Researcher: The target is a Salinibacter response regulator consisting of a CheY-like receiver domain.

Target sequence: MAHLKGKLQNAMQTESTSGDSAGQPALPSILFVEDDRETQFLIKEMMEGTCEVVSAGSAEEALEVLSKRFGGEPPDLFLMDIRLPGSRSGAELLHLLQDFGLAEEVPAVALTTYAGPGDREALLEEGFDEYVSKPFSREELSRAIDQVLSGASPARE

Starting nanobody, numbered sequentially along its chain: DVQLVESGGGLVQAGGSLRLSCAASGFTLSDADMYWGRQAPGKGREWVSFILHSGGFTAYASSVKGRFTISRDNAKNTLYLQMNNLKPEDTALYYCAKLTFVNLQRVHSWGQGTQVTVSS

Structure prediction before any mutation:
């Protein structure tokens, strides 16, 4: 776990360690899987200037986006709405990505309505590195993203 | 009663090609996520190639990428694996598999497999 996060942290700091330049460093890329268009828009607006957010409305669309848009270079992070009544399952997508080598060394953050006492343990068992509960602030989302990309997250238990 | 029957294996020289077939019954192939796996002598099972139920996505293990191609014929309810530029390390029992999720748990159904032996 620490080895993966260190690799991602090094990749994410390529341009930022040299300071802001007129050439604008490449922003970290996020594949955001969420079927609610209002939430897709909100996240894109919150992260404008900080991350490049590519949205997909279903597990099938996310896989197509990985194939077409990211073409052989994975995103820096997966942000996935987890399973809810009537919504598509982010956990099933994460399992496919892990089983078939598409999520190697790419952290996954769950976006969820429920964050009760046992939910963190359940999310970690599904393979997520961190979570953000709805409703959330830009600061809460940014903190979770920074944590998994910087490698500052607690060791997976 | 899901049944998967592999065929097309055999002995082939290094650099050669084989095409494996997997005849599916008991379900509609285009409704299932499918993959090819293999098990070499004295080793565990490993996945080789995957195709999503929609057909819009395929994936390959790094050891076979560029050499193997997964495909299917929905009219024949048959999954295929085209294997080109075969190497001795590709020697294994090859099996096709159906993957489903029940309450987020992986459920795998495997065929009996077909032997591929690649001579050096």
């Amino acid at each position: 776990m620490a080895h993966l996060k260190g690799k991602l942290q090094n990749a994410m700091q390529t341009e930022s360690t040299s300071g802001d330049s007129a050439g604008q460093p490449a922003l970290p890329s996020i594949l955001f899987v969420e079927d609610d268009r209002e939430t897709q828009f909100l996240i894109k607006e919150m992260m404008e200037g900080t991350c490049e957010v590519v949205s997909a409305g279903s597990a099938e669309e996310a896989l197509e986006v990985l194939s077409k848009r990211f073409g052989g270079e994975p995103p820096d992070l997966f942000l996935m709405d987890i399973r809810l009544p009537g919504s598509r399952s982010g956990a099933e997508l994460l399992h496919l990505l892990q089983d078939f080598g598409l999520a190697e060394e790419v952290p996954a953050v769950a976006l969820t309505t429920y964050a009760g006492p046992g939910d963190r343990e359940a999310l970690l068992e599904e393979g997520f590195d961190e979570y953000v509960s709805k409703p959330f602030s830009r600061e809460e989302l940014s903190r979770a993203i920074d944590q998994v990309l910087s490698g500052a997250s607690p060791a997976r238990e | 009663d899901v049944q998967l029957v592999e065929s097309g294996g055999g002995l082939v020289q290094a650099g050669g090609s084989l095409r494996l077939s997997c005849a599916a019954s008991g379900f509609t192939l285009s409704d299932a996520d499918m993959y090819w796996g293999r098990q070499a002598p004295g080793k565990g099972r490993e996945w080789v190639s995957f195709i999503l139920h929609s057909g819009g996505f395929t994936a390959y293990a790094s050891s076979v990428k560029g050499r193997f191609t997964i495909s299917r014929d929905n009219a024949k309810n048959t999954l295929y694996l085209q294997m080109n530029n075969l190497k001795p390390e590709d020697t294994a029992l090859y099996y096709c598999a159906k993957l489903t999720f029940v309450n987020l748990q992986r459920v795998h159904s495997w065929g009996q497999g077909t032997q591929v032996t690649v001579s050096s």

Modeller: All structures and binding outcomes here are computed, with none measured experimentally.

Researcher: What does Leu104 to Val do in the binder's CDR3?

Modeller: Predicted binding is stronger, and this variant becomes the parent sequence. Leucine rests against target Glu92. Valine keeps that contact, reaches target Glu126 and makes backbone hydrogen bonds to target Glu92 and His95. The shorter side chain may let the loop settle closer to that helix.

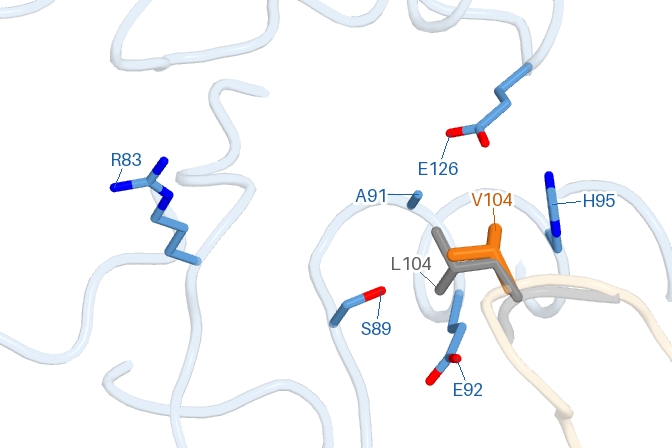
Binder Leu104 to Val near target Glu92, His95 and Glu126, with the old side chain gray, the new one orange and target residues blue. In every panel, a dashed line is a polar contact in that particular model; a bond that most other predictions lack is treated as absent in the text.

Researcher: And Leu52 to Phe, in CDR2?

Modeller: Computed binding goes up, so the replacement is carried forward. Phenylalanine retains leucine's contacts with target Glu60 and Leu63 and extends to Arg88 and Leu96. The broader ring plausibly covers more of this partly hydrophobic surface.

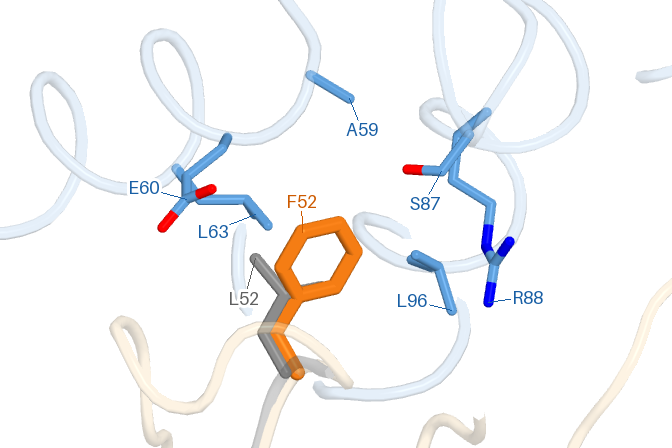
Binder Leu52 to Phe among target Glu60, Leu63, Arg88 and Leu96.

Researcher: What about Ser54 to Thr in the same loop?

Modeller: Predicted binding is about the same, and serine stays. Either residue hydrogen-bonds to target Glu60. Threonine's extra packing against that glutamate brings no evident benefit.

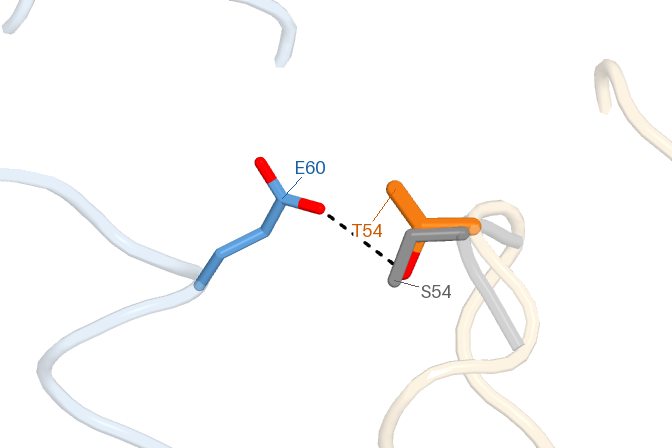
Binder Ser54 to Thr beside target Glu60.

Researcher: Suppose Phe52 to Val and Phe57 to Leu in CDR2 come with Leu99 to Tyr in CDR3.

Modeller: Together they are expected to enhance affinity, and all three enter the parent sequence. Binder Val52 only grazes target Leu63, giving up the ring's wider contacts, while Leu57 keeps target Leu63 and Ser67 but loses Leu102. Where binder Leu99 meets only target Phe100, tyrosine also lies against Leu96 and Asp99 and hydrogen-bonds to the latter. That gain may outweigh the losses, though this variant alone cannot apportion credit.

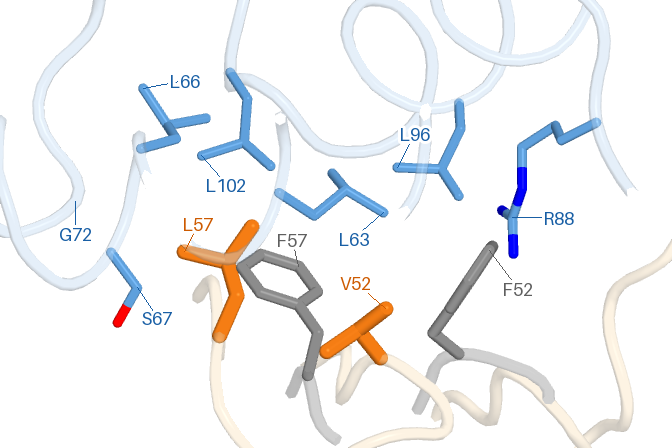
Binder Phe57 to Leu and Phe52 to Val near target Leu63, Ser67, Arg88 and Leu102.

Researcher: What happens with Tyr99 to Leu alone?

Modeller: Predicted binding is weaker, so tyrosine is kept. Leucine still touches target Phe100, but loses the packing with Leu96 and Asp99 and the hydrogen bond. This isolates a contribution from binder Tyr99, whose ring and hydroxyl seem suited to a hydrophobic patch with an acidic edge.

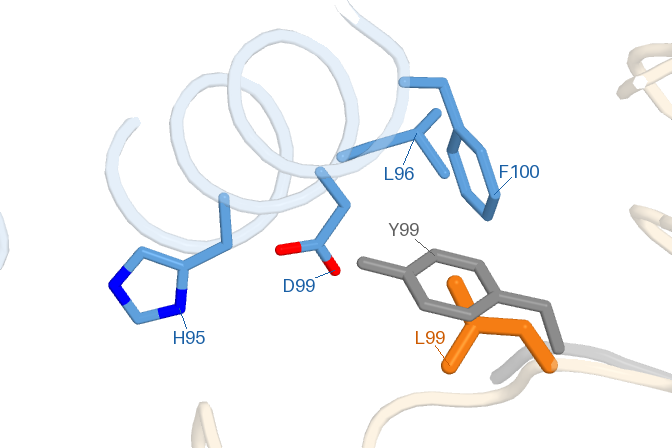
Binder Tyr99 to Leu beside target Leu96, Asp99 and Phe100.

Researcher: How does Phe50 to Val in CDR2 fare?

Modeller: Computed binding goes down, and phenylalanine stays. The ring spans target Leu96 and Phe100, whereas valine reaches only Phe100. The binder's framework Trp47 also loses its hydrogen bond to the backbone of target Asp99. Valine is probably too short to fill this space.

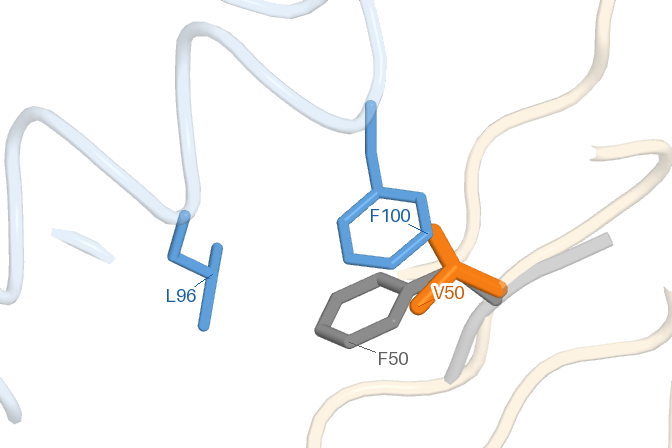
Binder Phe50 to Val with target Leu96 and Phe100.

Researcher: And Phe101 to Arg in CDR3?

Modeller: That is expected to reduce affinity, so it is not kept. Phenylalanine lies against target Glu92 and His95, while arginine merely brushes His95 and forms no salt bridge with Glu92. Binder Val104 loses its hold on target Glu92, and binder Trp47 loses its hydrogen bond, suggesting that the ring helps seat other residues too.

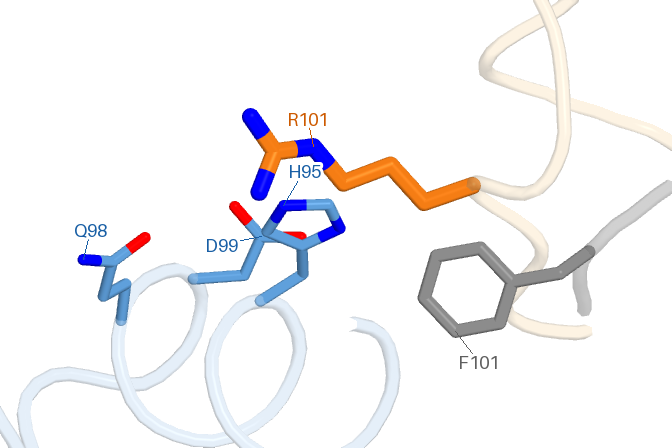
Binder Phe101 to Arg near target His95, Gln98 and Asp99, with the old binder laid onto the new pose.

Researcher: What about Leu57 to Gly in CDR2, with Tyr99 to Phe and Arg106 to Lys in CDR3?

Modeller: Predicted binding is far weaker, and the parent sequence stands. No reliable pose emerges, so the new contacts are unknown. Glycine removes the side chain that meets target Leu63 and Ser67, phenylalanine lacks a hydroxyl for target Asp99, and lysine alters the group that forms a salt bridge with that aspartate. Any of these could contribute.

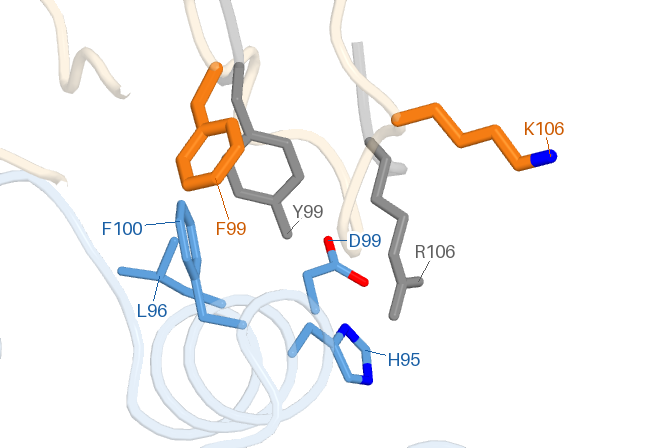
Binder Tyr99 to Phe and Arg106 to Lys with target His95, Leu96, Asp99 and Phe100.

Researcher: Take Asp33 to Gly in CDR1, together with Leu57 to Trp and Phe101 to Tyr.

Modeller: Computed binding goes down sharply, and none is adopted. The binder cannot be placed with confidence here either. Glycine cannot make binder Asp33's salt bridge to target Arg88, and the larger side chains might crowd the target around Leu63 and His95, but the causes cannot be separated.

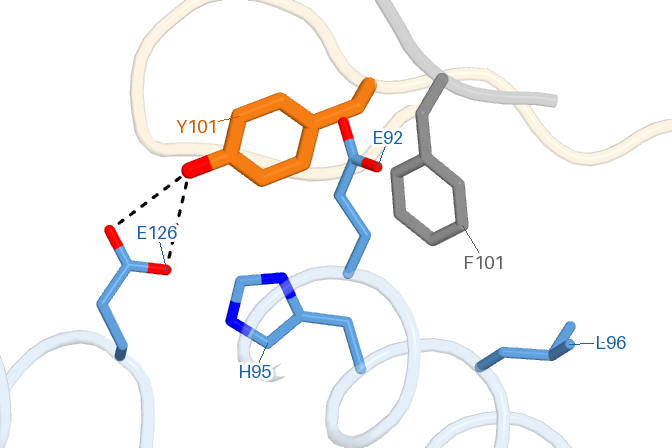
Binder Phe101 to Tyr near target Glu92, His95, Leu96 and Glu126.

Researcher: What does Arg106 to His do by itself?

Modeller: It is expected to reduce affinity greatly, so arginine remains. Arginine lies along target His95 and Asp99 and forms a salt bridge with Asp99. Histidine offers only a hydrogen bond to that aspartate, and binder Val104 loses contact with target Glu92. Being shorter and mostly neutral, histidine probably lacks both the reach and the charge for this site.

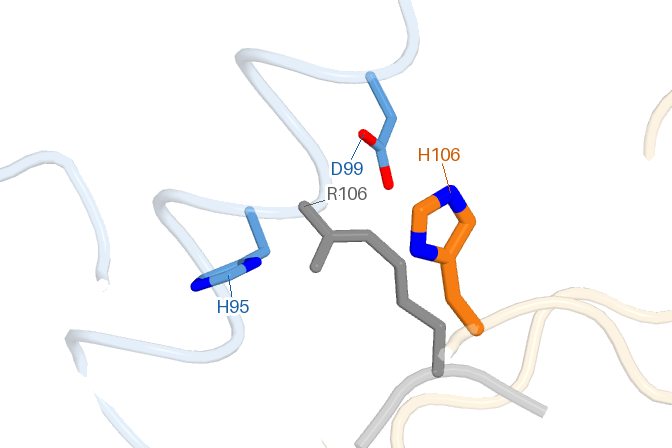
Binder Arg106 to His beside target His95 and Asp99.

Researcher: How about His53 to Asn and Gly56 to Ser in CDR2, plus Val104 to Tyr?

Modeller: Computed binding hardly moves, and the parent sequence is retained. Binder Asn53 gives up histidine's hydrogen bond and packing with target Glu60 and just skims Arg88. Binder Ser56 preserves the backbone hydrogen bond to target Ser67, while Tyr104 has only a glancing contact with target Glu92. The contacts do not explain why these losses are tolerated.

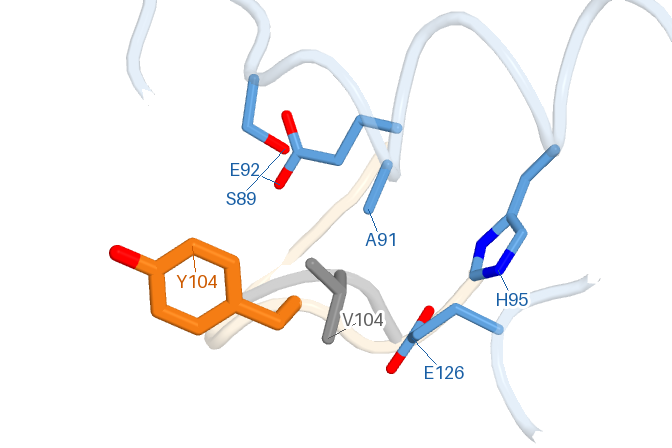
Binder Val104 to Tyr near target Glu92, His95 and Glu126.

Researcher: And Asp33 to Phe, with His53 to Arg and Ala59 to Phe in CDR2?

Modeller: This variant has weaker predicted binding and is set aside. Binder Phe33 trades the salt bridge with target Arg88 for contact with Leu96. Binder Arg53 makes a backbone hydrogen bond to target Glu60 and a salt bridge with Glu92, and Phe59 adds target Leu63 to alanine's contact with Leu102. However, the pose shifts: binder Trp47 and Val104 lose their hydrogen bonds, and Phe50 leaves target Leu96. The new contacts may not repay that disruption.

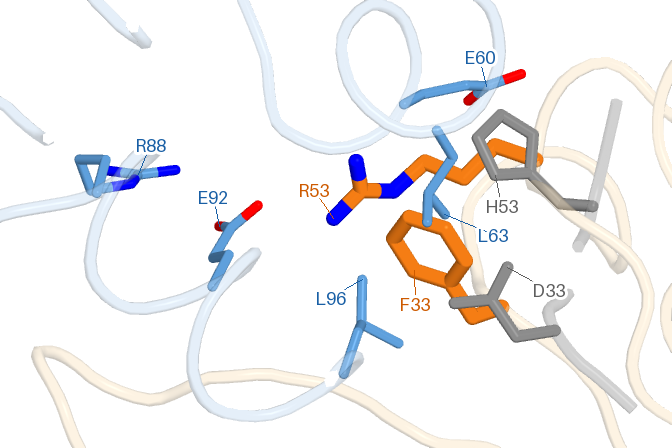
Binder Asp33 to Phe and His53 to Arg among target Glu60, Arg88, Glu92 and Leu96.

Researcher: What if the binder combines Asp33 to Tyr, Val104 to Ala and Arg106 to Lys?

Modeller: Predicted binding is much weaker, leaving the parent sequence as it is. Tyrosine touches target Leu63, Arg88 and Leu96 but forfeits the salt bridge. Alanine scarcely reaches target Glu92 and loses the backbone hydrogen bond. Lysine keeps arginine's contacts, including the salt bridge to target Asp99, so the other two replacements look likelier causes, though neither is isolated.

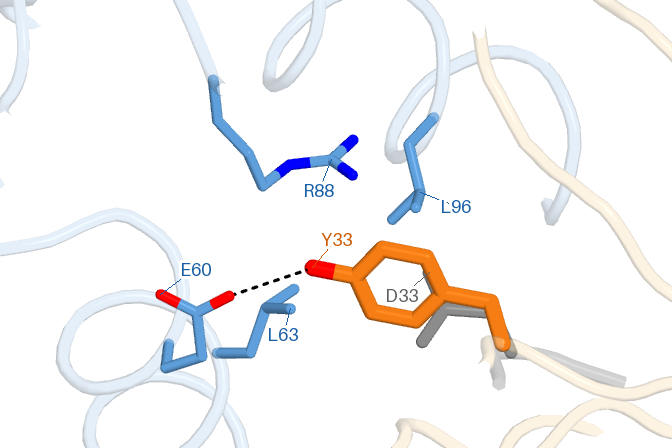
Binder Asp33 to Tyr near target Leu63, Arg88 and Leu96.

Researcher: Consider Tyr35 to Phe in CDR1, with Phe50 to Leu and Ser54 to Arg.

Modeller: The combination is expected to reduce affinity and is not carried forward. Binder Phe35 still meets target Phe100, and Arg54 makes fuller contact with target Glu60 than serine, which only brushes it in the current parent sequence. Binder Leu50 keeps target Phe100 but misses Leu96. Valine at that position does the same, which makes this a plausible cause.

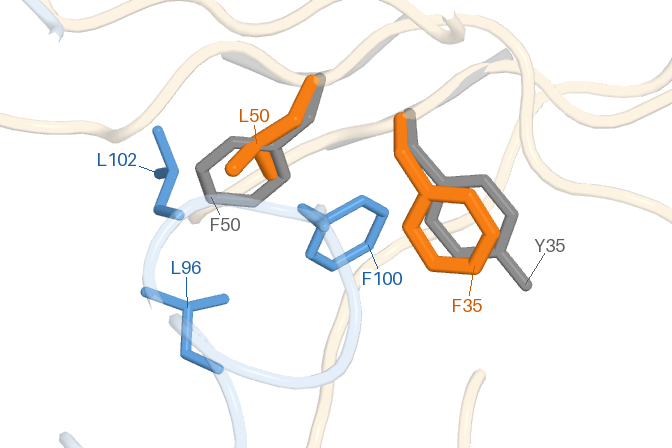
Binder Phe50 to Leu and Tyr35 to Phe with target Leu96, Phe100 and Leu102.

Researcher: What does Val52 to Leu do in CDR2?

Modeller: Predicted binding is essentially unchanged, so valine stays. Leucine turns a marginal contact with target Leu63 into proper packing, which apparently adds little by itself.

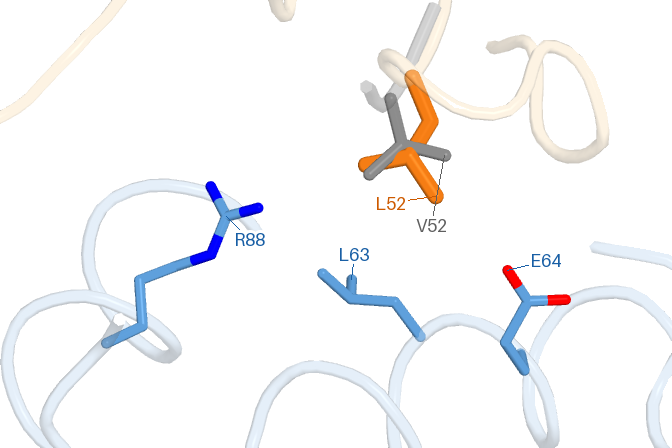
Binder Val52 to Leu near target Leu63, Glu64 and Arg88.

Researcher: And Ser54 to Met, close by?

Modeller: Computed binding stays level, and serine is retained. Its faint contact with target Glu60 gives way to a methionine with no consistent partner. Together with the threonine variant, this suggests a peripheral position.

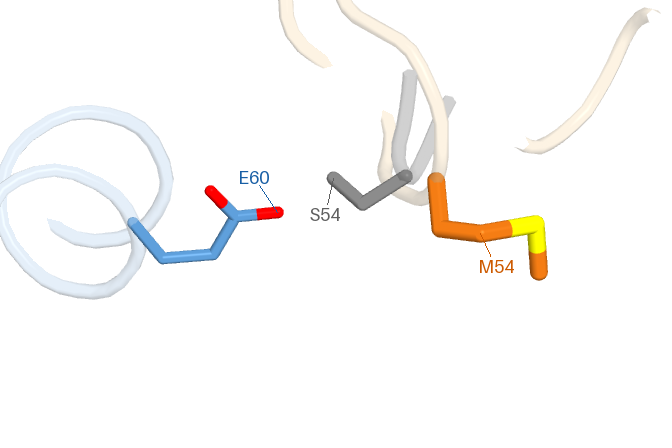
Binder Ser54 to Met beside target Glu60.

Researcher: How does Tyr35 to Val in CDR1 fare?

Modeller: Predicted binding is far weaker, so tyrosine stays. Both residues touch target Phe100, but with valine, binder Leu57 moves from target Leu63 to Leu66 and Leu102, and binder Val104 loses target Glu92. The aromatic ring may help hold the whole interface in register.

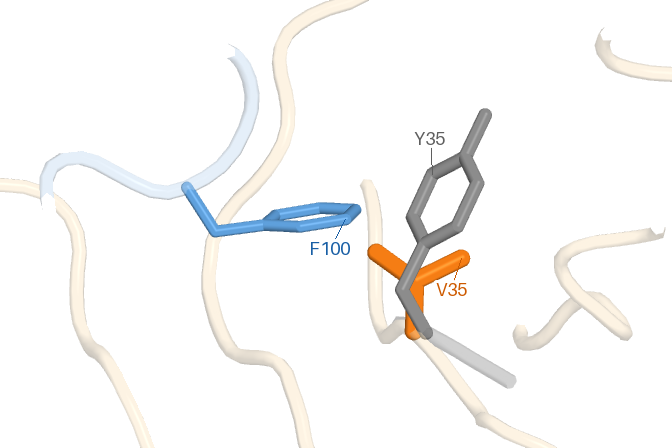
Binder Tyr35 to Val beside target Phe100.

Researcher: What about the binder's Leu57 to Phe, Tyr99 to Leu and Val104 to Leu together?

Modeller: Computed binding goes down steeply, and these starting residues are not restored. Phenylalanine regains target Leu102, but binder Leu99 keeps only target Phe100. Binder Leu104 touches target Ala91, Glu92 and Glu126 without the backbone hydrogen bond, and binder Trp47 loses its hydrogen bond too. The result agrees with the single replacements at positions 99 and 104, while the share of position 57 is unresolved.

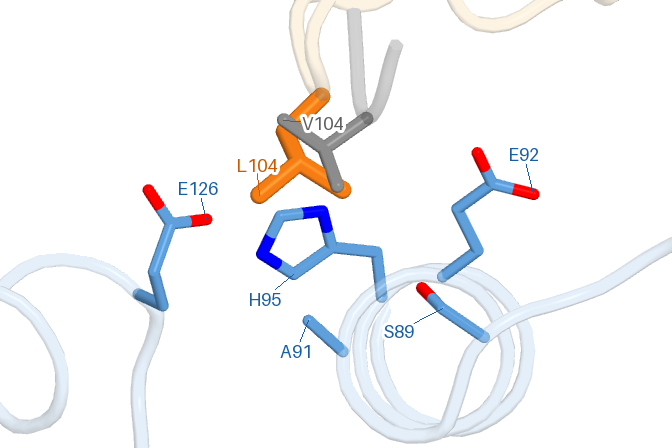
Binder Val104 to Leu near target Ala91, Glu92 and Glu126.

Researcher: Which variant comes out best overall?

Modeller: The one that differs from the start by Leu52 to Val, Phe57 to Leu, Leu99 to Tyr and Leu104 to Val. Its predicted binding is far stronger than the starting nanobody's, and its interface is modelled with confidence.

Its sequence is: DVQLVESGGGLVQAGGSLRLSCAASGFTLSDADMYWGRQAPGKGREWVSFIVHSGGLTAYASSVKGRFTISRDNAKNTLYLQMNNLKPEDTALYYCAKYTFVNVQRVHSWGQGTQVTVSS

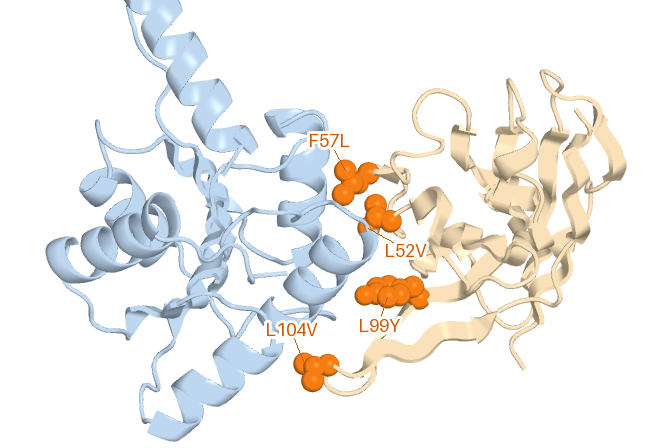
The whole final complex, with the target pale blue, the binder pale orange and side chains that differ from the start as orange spheres.

Researcher: So what does this target want from a binder?

Modeller: The predictions favor aromatic side chains around target Leu96 and Phe100, supplied by binder Tyr35, Trp47, Phe50 and Tyr99. They also favor polar partners for target Asp99: a hydrogen bond from binder Tyr99 and a salt bridge from the long, positive Arg106. Near target Glu92 and His95, they prefer phenylalanine to arginine at binder position 101, and compact valine, with its backbone hydrogen bond, to leucine at 104.

Binder Asp33 opposite target Arg88 and Leu57 against target Leu63 look worth keeping, although their replacements only appear in combinations. Position 54 tolerates threonine or methionine. At 52, valine and leucine are comparable, while phenylalanine outperforms leucine in an earlier parent sequence.

The predictions argue against smaller aliphatic residues at binder positions 35, 50 and 99, histidine at 106, and bulky combinations that gain contacts while shifting the pose.